Side-chain changes in a minibinder against FlgN

The target was the FlgN protein from Eubacteriales.

Target sequence: MGEKSKDMIIKIQSLLEEKKAALEEIYELTLGQKNDIENNEGENLHGFIDKKQVEIDKIKKIDEDFEEAAKLLKEELQIESFESISVADYPEFKNIKDLITDIMDLARSIMELEEQNKIKVQNLIDDIKKDIKMVNSGQKFLKAYDKPNINISGIYIDSKK

Starting binder sequence: MDDDERFKISSVIFLQFALKFYREVAKAVAKKAKKSDDDDESAAASIKELEEAIEEYEEALDSVDEVEE

Backbone model:
């Protein structure tokens, strides 16, 4: 088609390459979180969280720029979706479709890894909750002890029934 | 909405909620480390805060997943 469409395609390829790189970094950071949870009780989570937020913010900006560029290209080509484009008819789209596939596969891999990490983190949280439940049981005993049965040591079996 | 738009919206939202969840976990881990030498009243207050954070995160995840369907 025209030179304008080719420039739009190049811009979109660059944005998708940047998004793929940011997701690759998020994947590596998520593996680092897994190691921290498993080996350091999550002691270093703040560092991984901060670095992942930087990459997520990059992706938000990239997605804004992609949406604008994709809208303009769809208008130029008179299409509603890039998925409707045949690579046989438009060979220039092969790299774009490959990048989108790579990005979707990578995002799914990150989601699967996050689900694994959620399970491991829940075990850590459950241990914290167990310790807290022991404290609450002690508070229940203190409340019952404050009731004015004056027998402290010779605990008669009250009619709880 | 096509696959790349749907997955874009879903994955960015999921990543942001997962990160919010991890921030609450990091707070709980830090409180546990500090608390190991401290009083029981602070521990009881921390339970409520942690339970609320977990529930909010799980509800947010459920809402995102249901939008996909």
């Amino acid at each position: 088609m025209g030179e304008k469409s080719k420039d739009m395609i190049i811009k979109i390829q660059s944005l998708l390459e940047e998004k793929k790189a940011a997701l690759e970094e998020i994947y590596e950071l998520t593996l680092g979180q897994k190691n921290d949870i498993e080996n350091n009780e999550g002691e270093n989570l703040h560092g991984f969280i901060d670095k992942k937020q930087v990459e997520i913010d990059k992706i938000k900006k990239i997605d804004e720029d992609f949406e604008e560029a994709a809208k303009l290209l769809k208008e130029e080509l008179q299409i509603e979706s890039f998925e409707s484009i045949s690579v046989a008819d438009y060979p220039e789209f092969k790299n774009i479709k490959d990048l989108i596939t790579d990005i979707m596969d990578l995002a799914r891999s990150i989601m699967e890894l996050e689900e694994q990490n959620k399970i491991k983190v829940q075990n850590l949280i459950d241990d914290i909750k167990k310790d807290i439940k022991m404290v609450n049981s002690g508070q229940k005993f203190l409340k019952a002890y404050d009731k004015p049965n004056i027998n402290i040591s010779g605990i008669y079996i009250d009619s709880k029934k | 909405m096509d696959d790349d738009e749907r997955f874009k919206i879903s994955s960015v939202i999921f990543l942001q909620f997962a990160l919010k969840f991890y921030r609450e976990v990091a707070k709980a881990v830090a409180k546990k480390a500090k608390k190991s030498d401290d009083d029981d009243e602070s521990a009881a207050a921390s339970i409520k805060e942690l339970e609320e954070a977990i529930e909010e995160y799980e509800e947010a995840l459920d809402s995102v997943d249901e939008v996909e369907e």

All structures and binding effects described here were computed, and experiments would be needed to confirm them.

1. Q16N+F21R+E51H altered both binder helices. Gln16 had hydrogen-bonded to target Gln53 and Lys60, Phe21 had rested on target Lys118 and Val121, and Glu51 had grazed target Lys129. Introduced together, the changes were a large setback for predicted binding. No reliable complex emerged, and the starting design remained the current lead. The shorter asparagine may have missed its partners, or arginine may have been repelled by Lys118.

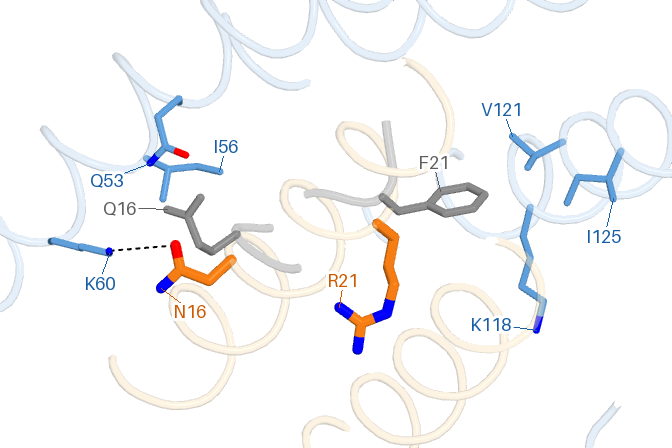
Q16N and F21R near target Gln53, Lys60, Lys118 and Val121, with old side chains gray, new ones orange and target residues blue. Each close-up shows one of several predicted models, with close polar atoms joined by dashes; some don't hold up in repeat predictions, and the text doesn't count them.

2. D4P+R23L changed the first helix, where Asp4 had brushed target Phe66, Phe82 and Ile100, and Arg23 had lain against target Ile49 while hydrogen-bonding to Gln53. With these changes, binding was likely to be far poorer, and they were dropped. The binder could not be placed with confidence. Leucine cannot form arginine's side-chain hydrogen bond, and proline may have disturbed the start of the helix.

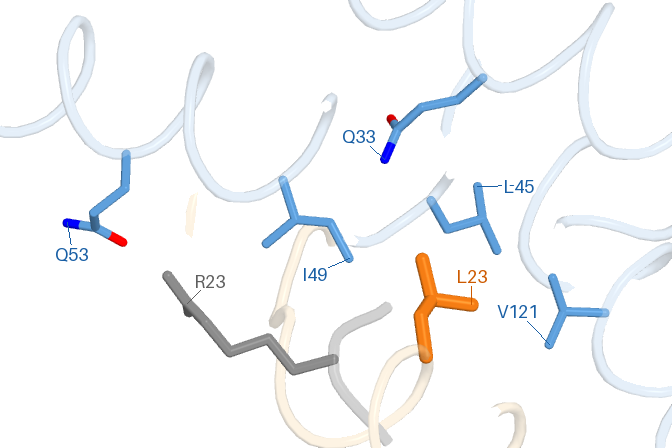
R23L with target Ile49, Gln53 and nearby residues.

3. Y57F+E68L replaced two second-helix residues that had made no consistent contact with the target. For this variant, predicted binding improved, and it became the current lead. Phe57 lay against target Glu114 and Lys118, while Leu68 met target Met104, Arg108 and Met111 and formed a backbone hydrogen bond to Arg108. Both changes removed polar groups, which probably favored burial against the methionines and the hydrocarbon stems of charged side chains. Their separate contributions were unknown.

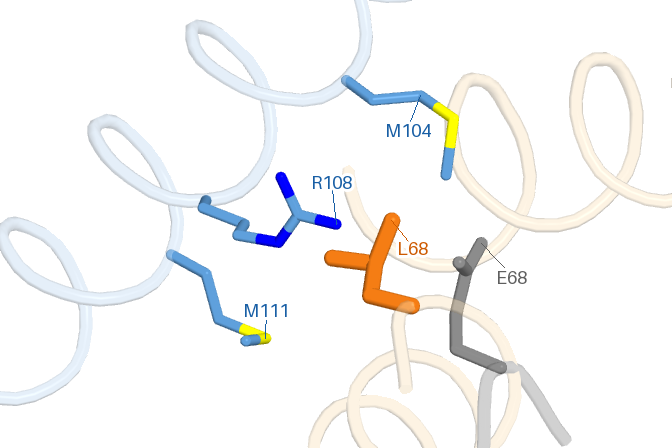
E68L with target Met104, Arg108 and Met111, the old binder superposed on the new pose.

4. D2K+K8Y+L50I changed Asp2 and Lys8, which had formed salt bridges with target Lys74 and Glu67 respectively, and Leu50, which had touched target Ile125. The set was predicted to be affinity-neutral and was not kept. Lys2 only skimmed target Ser81 and Glu83, Tyr8 leaned on target Asp63 and Phe66, and Ile50 retained Ile125. Either the exposed salt bridges were worth little or the new aromatic contact offset their loss.

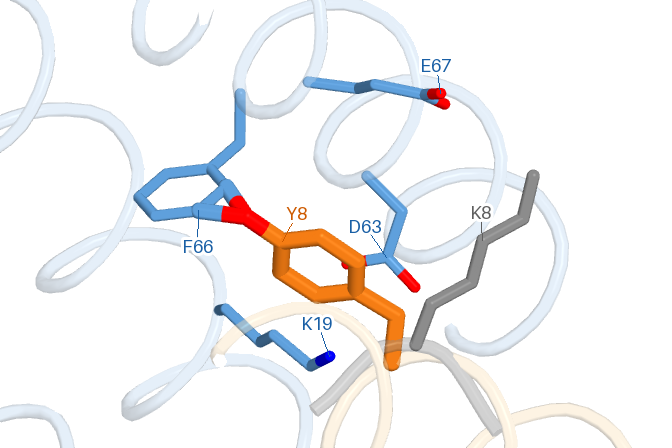
K8Y with target Lys19, Asp63, Phe66 and Glu67.

5. In D4M+F14A+D40S, the old Asp4 had touched target Phe66 and paired with Lys74, Phe14 had covered target Ile110 and Met111, and Asp40 had met target Asn136. Once changed, the binder was expected to hold the target about as before, and the current lead stood. Met4 reached target Ile100, Ala14 kept only Met111, and Ser40 scarcely met Asn136. Binder Leu15 also gained contact with Met111, perhaps helping to compensate for the missing ring.

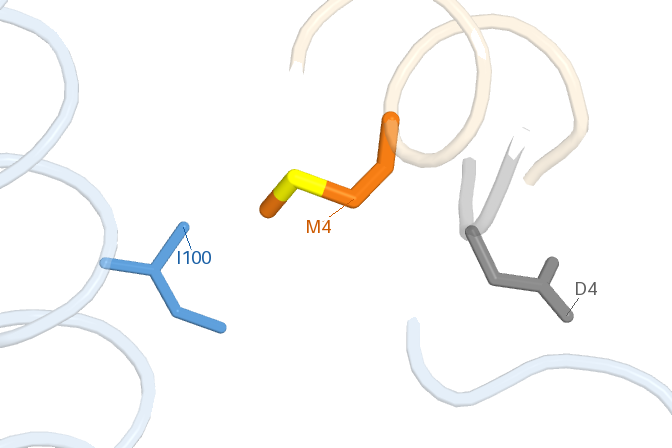
D4M beside target Ile100, with the old binder overlaid on the new pose.

6. F21W enlarged the first-helix ring that had rested on target Lys118 and Val121. Its computed effect on binding was an improvement, and the variant became the current lead. Trp21 kept both contacts and added target Asn117. Binder Tyr22 gained a hydrogen bond to target Gln33, and binder Ile47 and Ile54 reached target Ile125 and Lys118 respectively. The broader indole probably covered this partly nonpolar surface more fully, a preference consistent with the poor showing of the Arg21 variant.

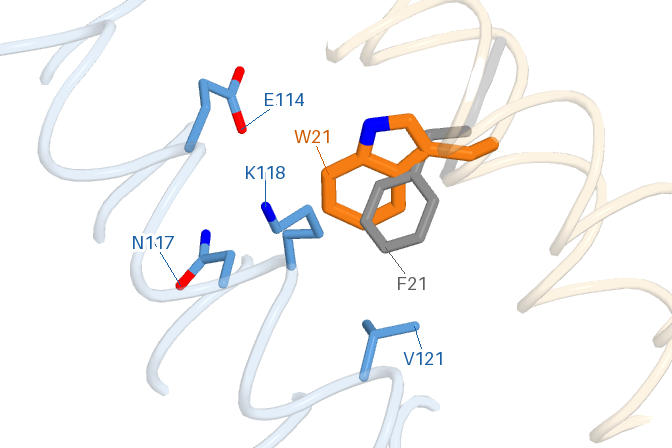
F21W with target Glu114, Asn117, Lys118 and Val121.

7. R23W+D37E replaced Arg23, the partner of target Ile49 and Gln53, and Asp37, which had lightly touched target Asn136 and Gln139. In this binder the pair was a setback for predicted binding and was discarded. Trp23 met target His46 in place of both former partners, and Glu37 found no lasting contact. Both variants that removed Arg23 fared worse, suggesting that its reach and hydrogen bond mattered, although each carried a second change.

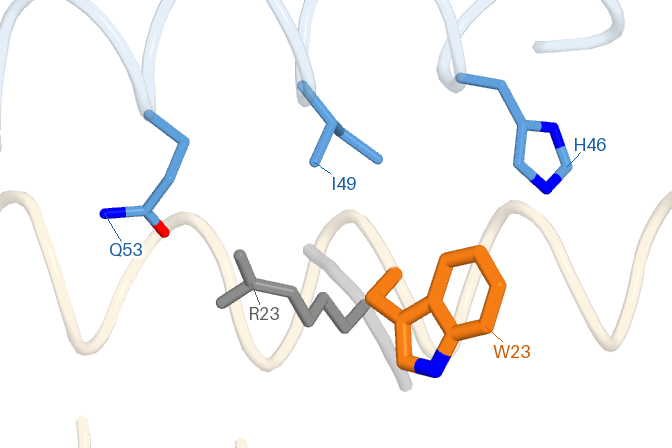
R23W with target His46, Ile49 and Gln53.

8. L19F+D40E enlarged Leu19, which had nestled among target Ile49, Lys52, Gln53 and Ile56, and lengthened Asp40, then beside target Ile132. If both changes were made, binding was expected to be much poorer, so neither was retained. No dependable pose was obtained. A rigid ring may have crowded the enclosed leucine site, though an effect of Glu40 could not be excluded.

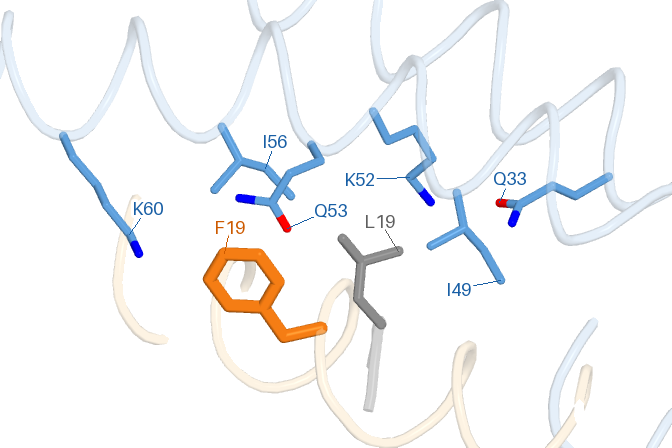
L19F among target Ile49, Lys52, Gln53, Ile56 and their neighbors.

9. D4F+K8E+Y22E changed three first-helix residues. Asp4 had contacted target Phe66 and Lys74, and Lys8 target Glu67. Tyr22 had touched target Ile49 and hydrogen-bonded to Gln33, Glu114 and Asn117. For this variant, binding probably persisted unchanged, and the current lead was kept. Phe4 reached a hydrophobic pocket of target Leu16, Phe66, Ile100 and Ile103. Glu22 held Gln33 and Ile49 and paired with target Lys52, but it approached the like charge of Glu114, as Glu8 did that of target Asp63. Gains and repulsions may have canceled.

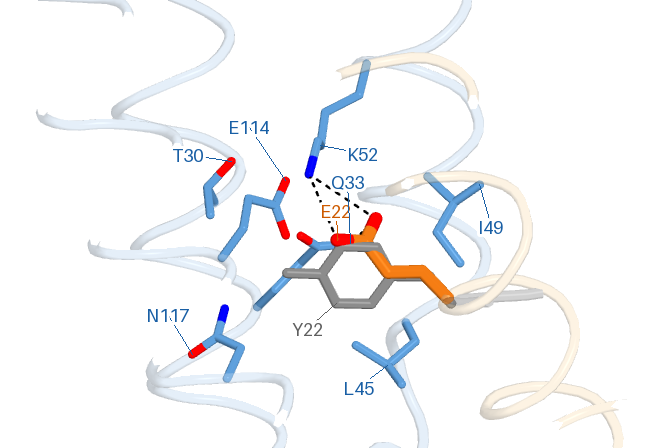
Y22E with target Gln33, Ile49, Lys52, Glu114 and Asn117.

10. F7Y+K32A+L68F involved both ends of the interface. Phe7 had sat against target Leu16, Lys19, Asp63, Phe66 and Ile103. Lys32 had touched target Ile128 and paired with Asp131, and Leu68 had met target Met104 and Arg108. The combination was affinity-neutral in the prediction and was set aside. Tyr7 added a hydrogen bond to Asp63, Ala32 kept only Ile128, and Phe68 gained target Met111 but lacked the backbone hydrogen bond to Arg108. These exchanges apparently roughly balanced.

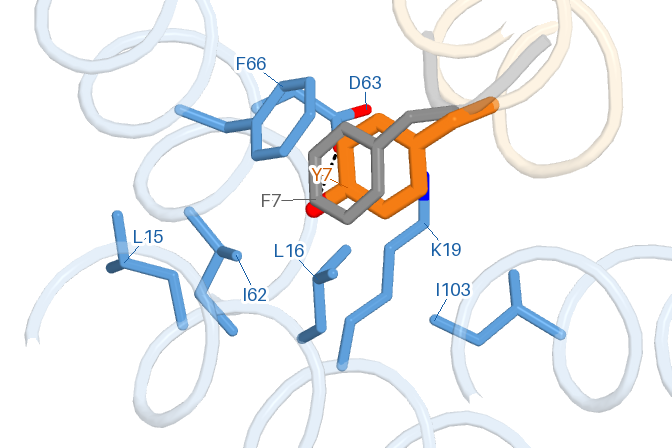
F7Y with target Leu16, Lys19, Asp63, Phe66 and Ile103.

11. In D2P+A26M+D37N, the old Asp2 had paired with target Lys74, Ala26 had abutted target His46, and Asp37 had grazed target Asn136 and Gln139. With these changes in place, the binder was predicted to bind more loosely, and they were not carried forward. Met26 added target Leu45 and Ile49, but Pro2 and Asn37 made little or no contact. Binder Tyr22 lost its hydrogen bond to target Gln33, so the bulkier methionine may have unsettled its neighbors despite touching more of the target.

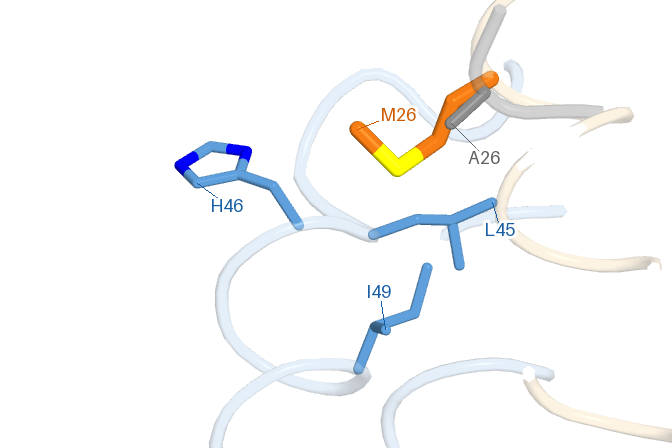
A26M with target Leu45, His46 and Ile49.

12. L15Y changed a first-helix leucine that had lain against target Ile26 and Ile56. Its predicted effect on binding was a severe impairment, and the current lead stayed. The variant yielded no credible complex. Because this change was made alone, the loss belonged to position 15. Tyrosine was probably too large for the space between the isoleucines, and its hydroxyl would have been costly to bury there.

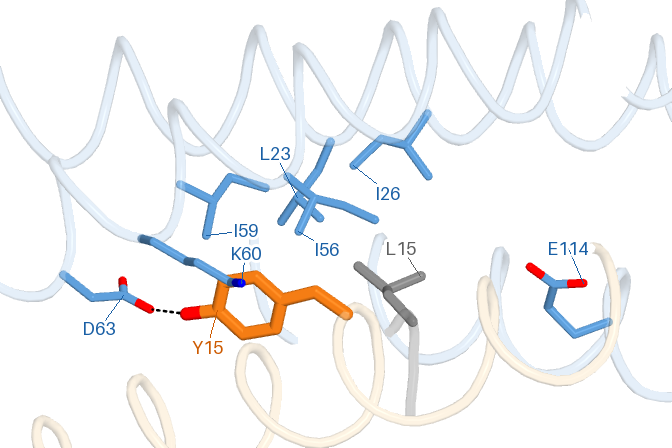
L15Y amid target Leu23, Ile26, Ile56, Ile59 and surrounding residues.

13. D4A+L50V shortened Asp4, which had touched target Phe66 and paired with Lys74, and Leu50, which had met target Val121 and Ile125. Together the changes were an improvement for predicted binding, and the variant became the current lead. Ala4 kept only Phe66 and Val50 only Ile125, so the contacts did not explain the gain. Alanine's helical preference, or the removal of a charge beside a hydrophobic surface, may have helped.

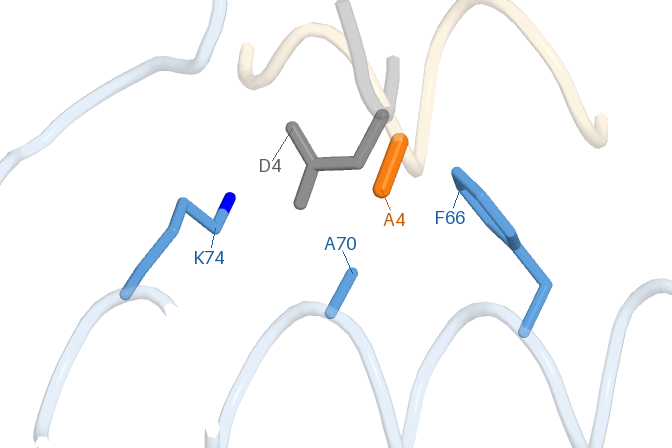
D4A with target Phe66, Ala70 and Lys74.

14. K8L+V50T replaced Lys8, still paired with target Glu67, and Val50, which had rested on target Ile125. With both changes, binding was likely to be comparable, and neither was adopted. Thr50 preserved its contact. Leu8 reached target Phe66, Ile100 and Ile103 and made a backbone hydrogen bond to Lys19, while binder Phe7 lost target Leu16, Lys19 and Phe66. One occupant of the pocket seemed simply to have displaced another.

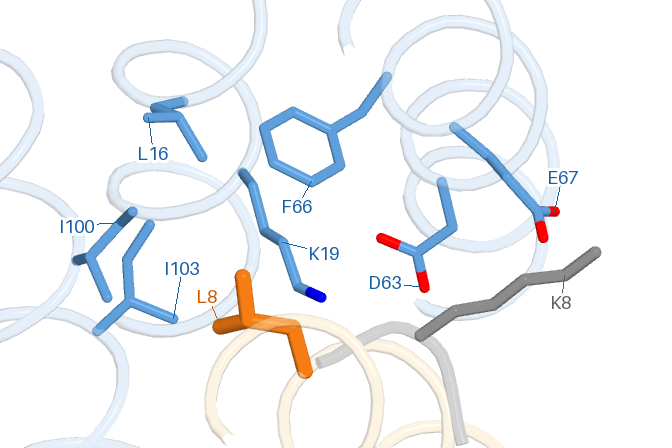
K8L with target Lys19, Phe66, Glu67, Ile100 and Ile103.

15. F7A+K8F+A44L changed Phe7, which had touched target Leu16, Lys19 and Phe66, Lys8, the partner of target Glu67, and Ala44, which had barely reached target Ile132. For this variant, computed binding improved, making it the current lead. Phe8 lay against target Leu16, Lys19, Phe66, Ile100, Ile103 and Met104, while Ala7 only brushed Met104. Leu44 settled on Ile132, and binder Asp2 gained a hydrogen bond to target Ser81. A ring may have filled the pocket better from position 8 once its neighbor was small, but no change was tested alone.

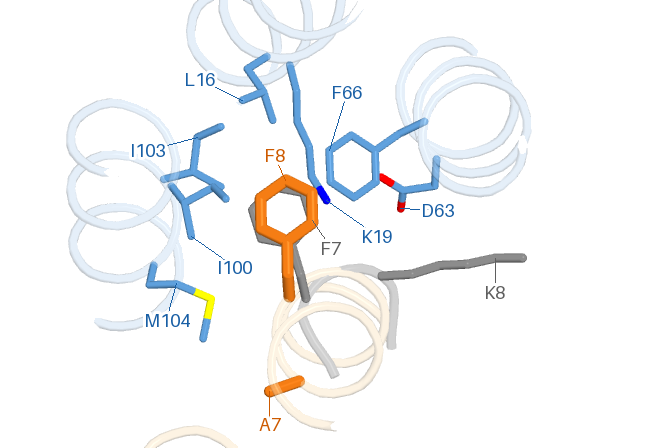
K8F and F7A with target Leu16, Lys19, Phe66, Ile100, Ile103 and Met104, the old binder superposed on the new pose.

16. A7F+L61F restored a ring at Ala7, which had skimmed target Met104, and enlarged Leu61, which had met target Met111 and Glu115. The pair was predicted to be affinity-reducing and was dropped. Phe7 lay on target Met104 and Ala107, Phe61 kept only Met111, and binder Asp2 lost its salt bridge to target Lys74. Adjacent rings may have shifted the helix end, or Phe61 may have fitted less well than leucine.

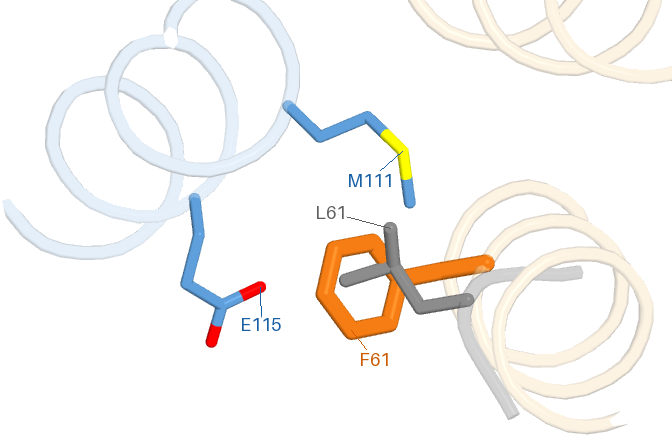
L61F with target Met111 and Glu115.

The best design was variant 15, which carried D4A+F7A+K8F+F21W+A44L+L50V+Y57F+E68L. It was predicted to bind far better than the starting design, with a confidently modelled interface.

Final binder sequence: MDDAERAFISSVIFLQFALKWYREVAKAVAKKAKKSDDDDESALASIKEVEEAIEEFEEALDSVDEVLE

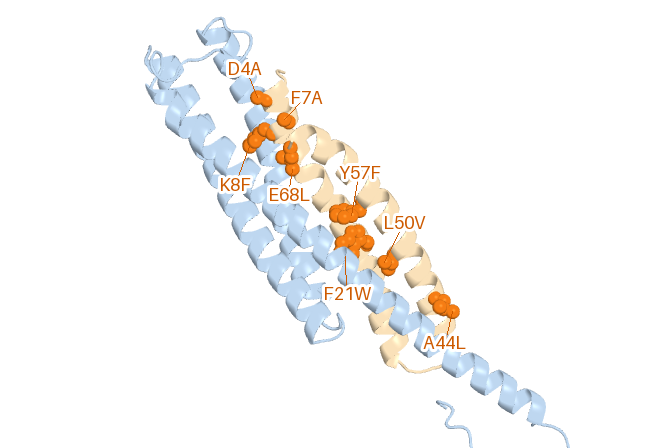
The final complex, with the target pale blue, the binder pale orange and side chains that differ from the start as orange spheres.

The predictions favored a binder whose first helix supplied closely fitted hydrophobic side chains: Leu15 against target Ile26 and Ile56, Leu19 between target Ile49 and Ile56, and Trp21 over target Asn117, Lys118 and Val121. The pocket around target Leu16, Phe66, Ile100 and Ile103 was best served by Phe8, with alanines at binder positions 4 and 7. Binder Gln16 and Arg23 provided long hydrogen-bonding side chains for target Gln53. Tyr22 linked target Gln33, Glu114 and Asn117, although it and Phe14 could each be replaced in neutral combinations.

On the second helix, the favored variants placed nonpolar side chains along the target: Leu44 at Ile132, Val50 at Ile125, Phe57 at Glu114 and Lys118, and Leu68 at Met104, Arg108 and Met111. Peripheral salt bridges often appeared expendable.

The clearest change to avoid was tyrosine at binder position 15. With less certainty, since they came in combinations, the predictions also disfavored rings at 19 and 61, paired phenylalanines at 7 and 8, a shorter residue at 16, arginine at 21, loss of Arg23, methionine at 26 and proline near the amino terminus.